# Nanobody substitutions at the interface with a DUF2795 protein

The target was a DUF2795 domain-containing protein from Haloferacales.

Target sequence: MSERVKLSRVESTFERLDYPVTRDDAAAEFADVTLLLANGEANLGELVSELGSDAFHGPDELFDELQNVLPVEAVGEPGQSDGDA

Starting nanobody, numbered sequentially along the chain: EVQLVESGGGLVQPGGSLRLSCAASGFTFEYKFMSWVRQAPGKGLEWIGRISGTGSTNYNPSLKSLVTISRDNSKNTLYLQMNSLRAEDTATYYCARHRIIVGGGDLDDLDYWGQGTTVTVSS

Predicted structure:
């Protein structure tokens, strides 16, 4: 079963990388990790592979870039993701 | 550039089984969640299920006992195994690719669709 990580825990999950790290190496580390979001889920490796920077210098930098590509609904805004079908 | 091509449809007797294939190209298949969707004649779209890049599946509860979704990432191919087919399973079956964020089976998460393959279940 692949690893599942909540968005609230993902910055600490990024701490397991050896910085500085290339985007491709970071993406490969998380290819088996599912990121749990307020309105769904995503492959964390895929998300990292699509970030703009070629490399990251720390988990805070990687997390900031990840947050920049996520829509508001994914980061736990109350409302339409609360189980209303 | 993105292509999804379904195959394996045809005529099958009630109670029979059929495996559909979907050949994918133009993107990194192994990262993408993929879904199967069907449309019976004169009906709306019905989501069948999805599979993560690593093989975790989620199914429409009404179809869960009848279908199995699998994938072979080395061949860029998605599969739908259907068993115990009934006349109401007659439909066009579509392979579809999810956007990077995947919701709970909502068709709005699908950003690219194949042309479909037709399955006819007839006595």

Nothing was measured in the laboratory; all structures and effects on binding were a model's predictions.

## Contacts across the three binding loops

The first mutant of the binder was T54→L + I100→F + V102→H. In CDR2, T54 had rested on target D32. In CDR3, I100 had lain against target E46 and L47, and V102 had shared a backbone hydrogen bond with target E41. Modelled with the target, the mutant seemed a far weaker binder than the starting design, which remained the incumbent, or best so far. No reliable pose emerged; three larger side chains may have crowded the interface.

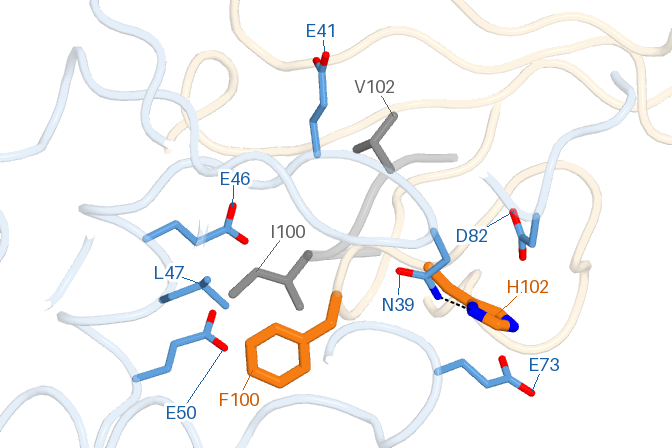
I100→F and V102→H near target E41, E46 and L47, with old side chains gray, new ones orange and target residues blue. Throughout, dashed lines are the polar contacts of just the one model drawn; some don't hold up in repeat predictions, and the text doesn't count them.

E30→R + K32→R altered CDR1, where E30 had made no steady contact and K32 had formed a salt bridge with target E46. Compared with the incumbent, the pair was predicted to reduce affinity. Its placement was uncertain. Arginine kept the charge at position 32, but its broad guanidinium group may have fitted less well than lysine's compact amine.

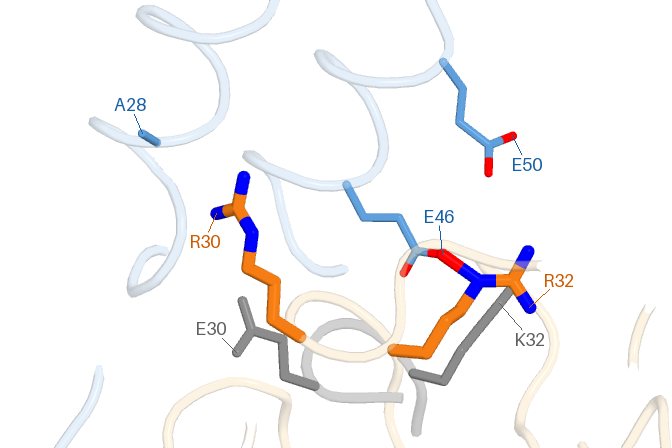
E30→R and K32→R with target A28, E46 and E50.

In F33→G + S56→R, the old phenylalanine had covered target E41 and A42, while the serine had grazed target S2. Within the binder, these changes decreased predicted affinity. The new contacts could not be trusted, though glycine plausibly cost both a packing surface and some loop rigidity.

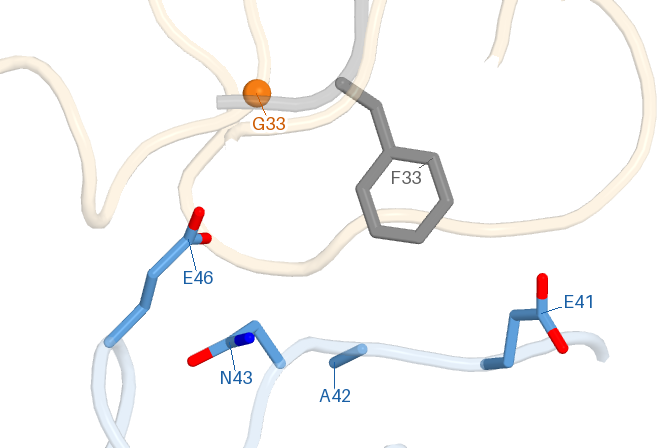
F33→G with target E41, A42 and N43.

Y31→D + V102→N replaced a ring lying on target A31 and E46, along with the valine bonded to target E41. The bottom line was much poorer predicted binding. The model settled on no clear arrangement, but aspartate would have removed aromatic packing and brought a negative charge toward target E46.

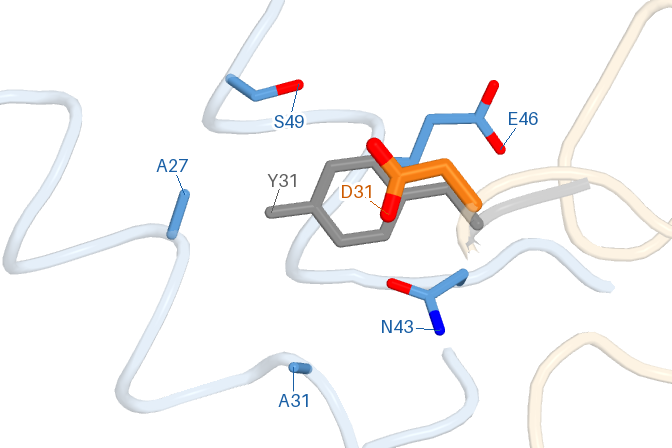
Y31→D laid onto the earlier design's pose, near target A31, N43 and E46.

Y31→F + S56→D removed the hydroxyl from that same ring and made the neighbor of target S2 acidic. It was a large predicted gain for binding and became the incumbent. F31 kept target A31 and E46 and added N43 and G45, while binder D56 hydrogen-bonded to target S2. Broader packing, the new bond or both could have been responsible.

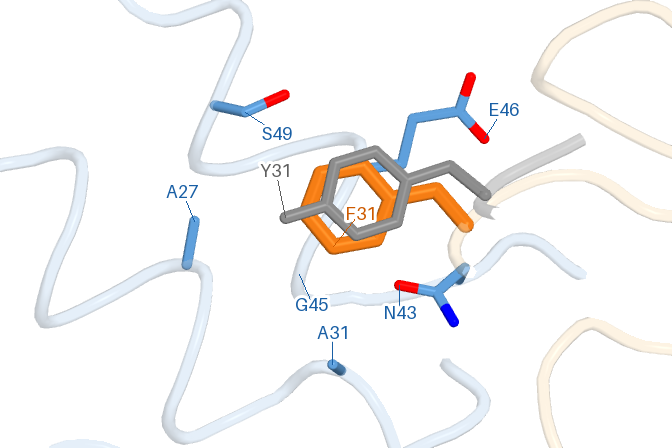
Y31→F among target A31, N43, G45 and E46.

## Around target E41 and the L37–P71 patch

R50→N + V102→D changed two neighbors of target E41: CDR2's R50 had brushed it, and V102 had paired with its backbone. In the model, this mutant appeared to bind far more weakly than the incumbent. It had no dependable pose, but removing a positive charge and adding a negative one beside a glutamate probably created repulsion.

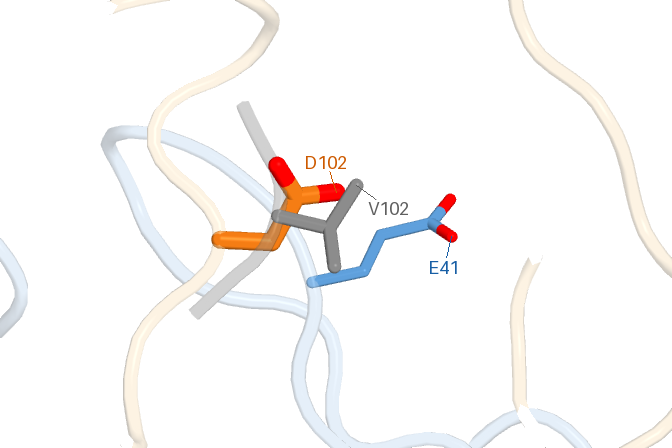
V102→D beside target E41.

R50→D + I101→F reversed the charge near target E41 and enlarged the CDR3 isoleucine that had nestled against target L37 and P71. Relative to the incumbent, it was predicted to reduce affinity sharply. With the geometry unresolved, charge repulsion and an oversized ring on that nonpolar patch were both possible causes.

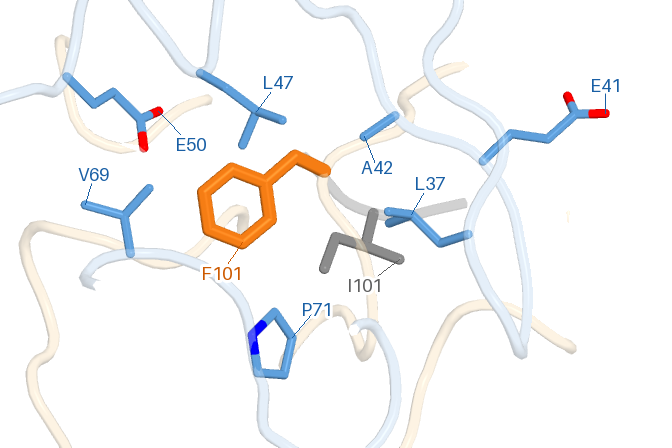
I101→F with target L37, L47 and P71.

F31→Y + I101→R restored the hydroxyl to the ring on target A31, N43, G45 and E46, and put a charge where isoleucine had met target L37 and P71. The change greatly decreased the binder's computed affinity, leaving no convincing complex. Arginine was the likelier culprit, since burying a charge against nonpolar side chains is costly.

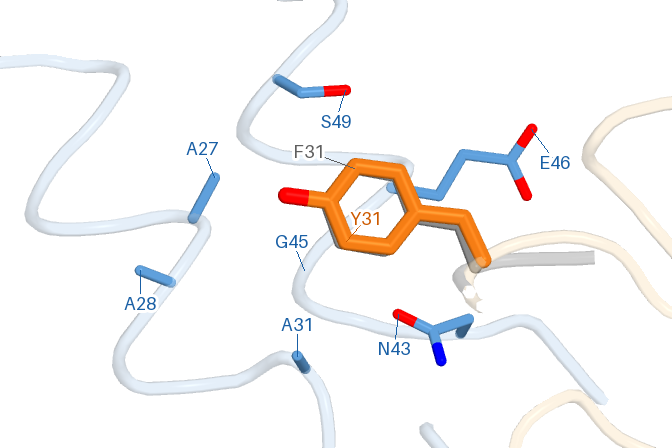
F31→Y with target A31, N43, G45 and E46.

## The target helix at E46 and the surrounding loops

F31→P + K32→F replaced both the ring spanning target A31, N43, G45 and E46 and the lysine paired with target E46. The verdict was far poorer predicted binding. Although no pose was credible, phenylalanine could not have kept the salt bridge, and proline may have distorted CDR1.

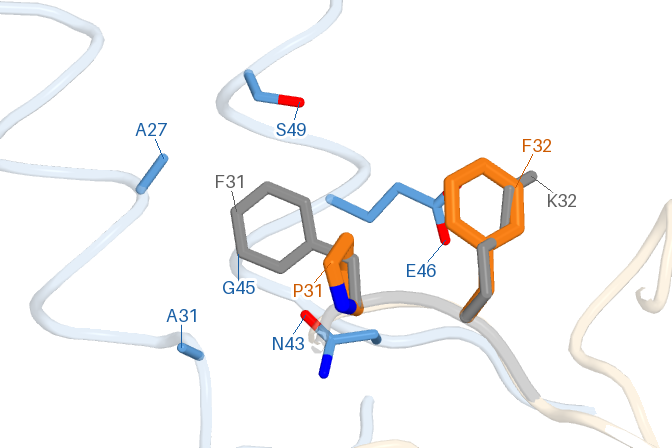
F31→P and K32→F laid onto the earlier design's pose, near target A31, G45 and E46.

V102→K + G103→I + G104→S rewrote a stretch of CDR3. V102 had bonded to target E41, both glycines had skimmed target N39, and G103 had also grazed target G40. This was a heavy loss for modelled binding, with no trustworthy contacts to inspect. Added bulk or lost flexibility may have disturbed the backbone pairing.

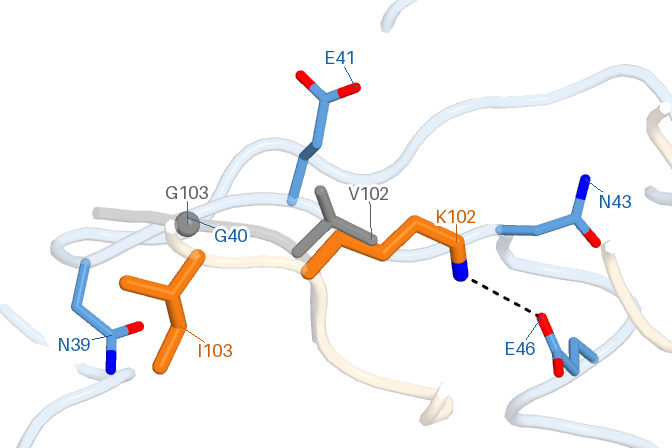
V102→K and G103→I with target N39, G40 and E41.

F31→T + K32→E + T54→M changed the two CDR1 residues on target E46 and a threonine that now lay against target S2 and D32. The modelled mutant was seemingly a much weaker binder, and its position was unclear. Threonine offered less surface than the ring, and glutamate would have turned attraction to target E46 into repulsion.

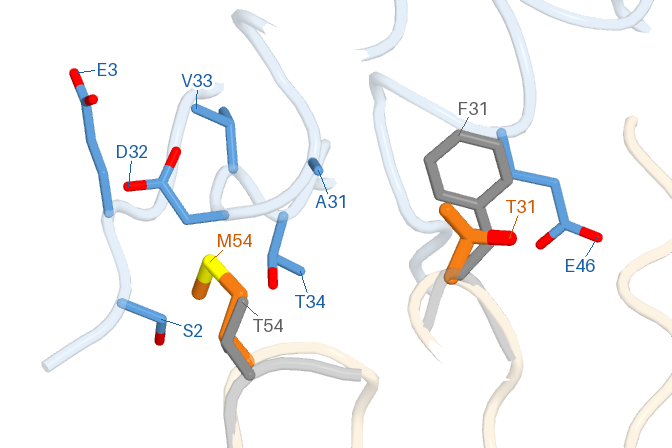
F31→T and T54→M laid onto the earlier design's pose, near target S2, A31, D32 and E46.

T54→K + D56→Y stayed within CDR2, where T54 had touched target S2 and D32 and binder D56 had hydrogen-bonded to that serine. Against the incumbent, it was expected to lower affinity greatly. The model could not place it securely. Perhaps this edge suited short polar side chains, even with target D32 available as a partner for lysine.

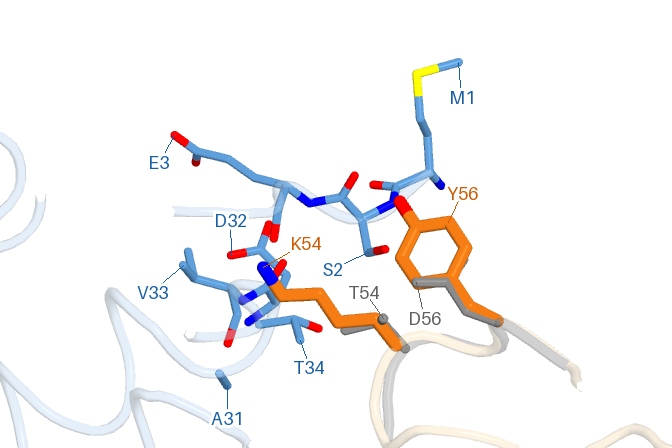
T54→K and D56→Y laid onto the earlier design's pose, near target S2, E3 and D32.

R50→F + I100→L exchanged the arginine bordering target E41 and the isoleucine on target E46 and L47. Together they cut the binder's predicted affinity steeply, and no firm pose explained why. Leucine's different branching might have mattered, but every mutant lacking R50 had fared badly, suggesting a role beyond its faint contact.

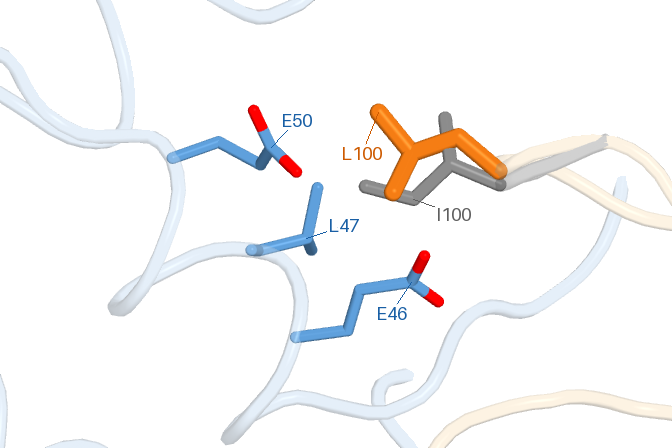
I100→L with target E46, L47 and E50.

## CDR1 and CDR3 along the target surface

E30→R + F31→Y + F33→Y returned to CDR1. E30 had lightly touched target A31 and N43; F31 had covered those two plus target G45 and E46; and F33 had rested on target E41 and A42. The net result was improved predicted binding, and this mutant became the incumbent. R30 only grazed target A28 and A31, binder Y31 kept the ring's contacts, and Y33 both packed against and hydrogen-bonded to target E41. That bond was a plausible source of the gain, although no mutant isolated it.

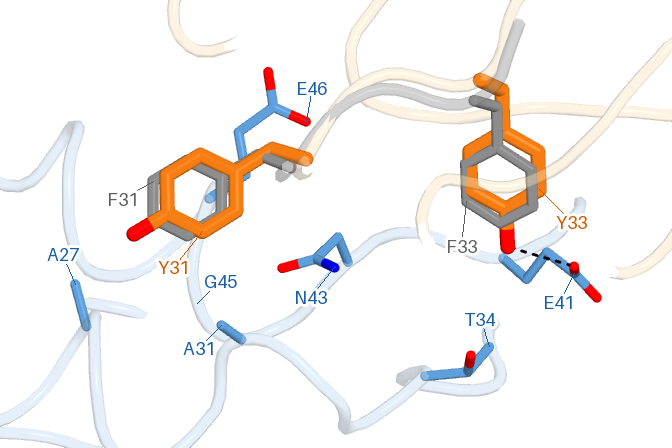
F31→Y and F33→Y with target A31, E41, N43 and E46.

R30→Y + G103→T replaced two marginal contacts, the arginine's with target A28 and A31 and the glycine's with target N39 and G40. It was a gain for computed binding, and both substitutions were carried forward. Y30 lay on target A31 and hydrogen-bonded to target D32, and T103 settled against target N39, although Y31 lost its packing on target N43. Turning glancing contacts into firm ones apparently outweighed that loss.

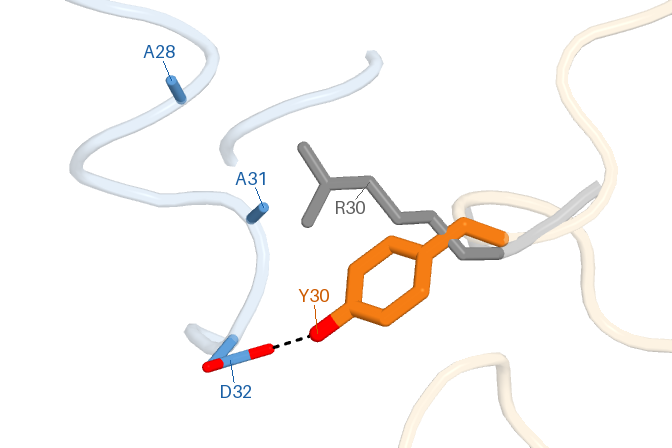
R30→Y with target A28, A31 and D32.

Y30→L + I100→K + V102→R removed the tyrosine on target A31 and D32, and placed positive charges where I100 had met target E46 and L47 and where V102 had met target E41. In the modelled complex, it looked a far weaker binder. Yet K100 formed a salt bridge with target E50, and R102 formed one with target E41 while keeping the backbone bond. Meanwhile L30 scarcely reached target A31, Y33 lost its bond and packing with target E41, and T54 came away from target S2. The new salt bridges evidently did not repay those losses, and R102 may have displaced Y33.

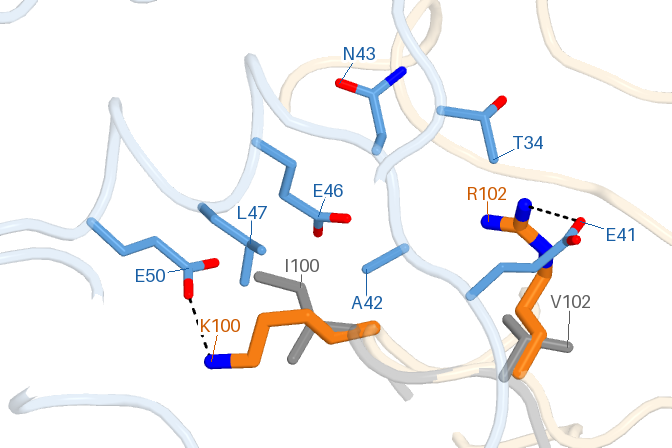
I100→K and V102→R with target E41, E46, L47 and E50.

Y31→F + D56→S changed the ring then lying on target A31, G45, E46 and S49, and the aspartate bonded to target S2. Compared with the incumbent, it was predicted to reduce affinity. F31 added target A27 and N43, but S56 made no steady contact and Y30 lost its bond to target D32. Because Y31→F had now accompanied both a gain and a loss, D56 seemed the more consistent asset.

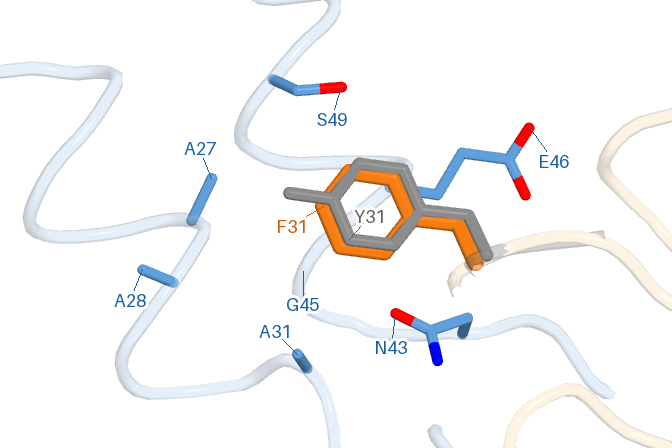
Y31→F with target A27, A31, N43, E46 and S49.

I100→T + I101→P + V102→A shrank three CDR3 side chains, which had respectively met target E46 and L47, target L37 and P71, and, through the backbone, target E41. The upshot was much poorer predicted binding. T100 hydrogen-bonded to target E46 but lost target L47, while P101 and A102 kept their predecessors' contacts. Binder Y31 traded target A31 for N43. So modest a shift did not fully explain the drop; reduced nonpolar burial or strain from proline may have contributed.

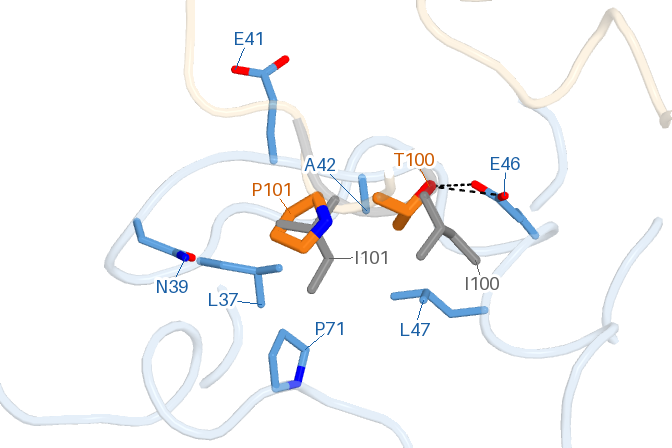
I100→T and I101→P with target L37, E46, L47 and P71.

## The whole interface

The best design carried E30→Y + F33→Y + S56→D + G103→T relative to the start. It was predicted to bind far better, with a confidently modelled interface.

Final sequence: EVQLVESGGGLVQPGGSLRLSCAASGFTFYYKYMSWVRQAPGKGLEWIGRISGTGDTNYNPSLKSLVTISRDNSKNTLYLQMNSLRAEDTATYYCARHRIIVTGGDLDDLDYWGQGTTVTVSS

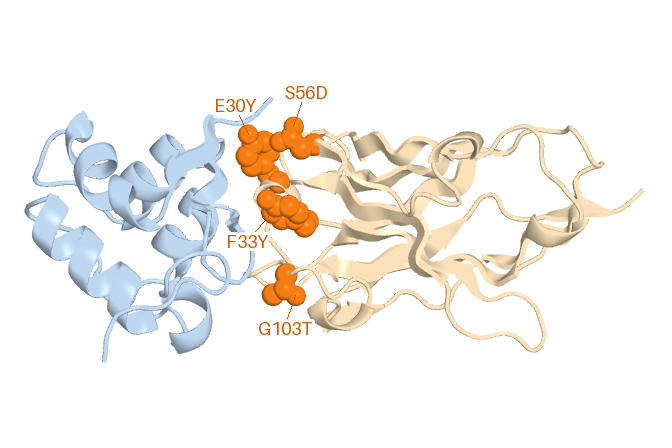
The final complex, with the target pale blue, the binder pale orange and side chains differing from the start as orange spheres.

In CDR1, the predictions favored an aromatic ring at position 31 against target A31, G45 and E46, and lysine at 32 to pair with target E46. Tyrosines at binder positions 30 and 33 combined packing with hydrogen bonds to target D32 and E41. In CDR2, they favored keeping R50, a small threonine at 54 beside target S2 and D32, and aspartate at 56 to bond with target S2.

In CDR3, the preferred residues were branched: I100 on target E46 and L47, I101 on target L37 and P71, V102 pairing its backbone with target E41, and T103 on target N39.

The predictions disfavored acidic residues facing target E41 or E46, loss of the CDR1 rings, and bulkier, smaller or charged residues at binder positions 100–102, even when salt bridges formed. Since substitutions always came in groups, each of these preferences remained an inference.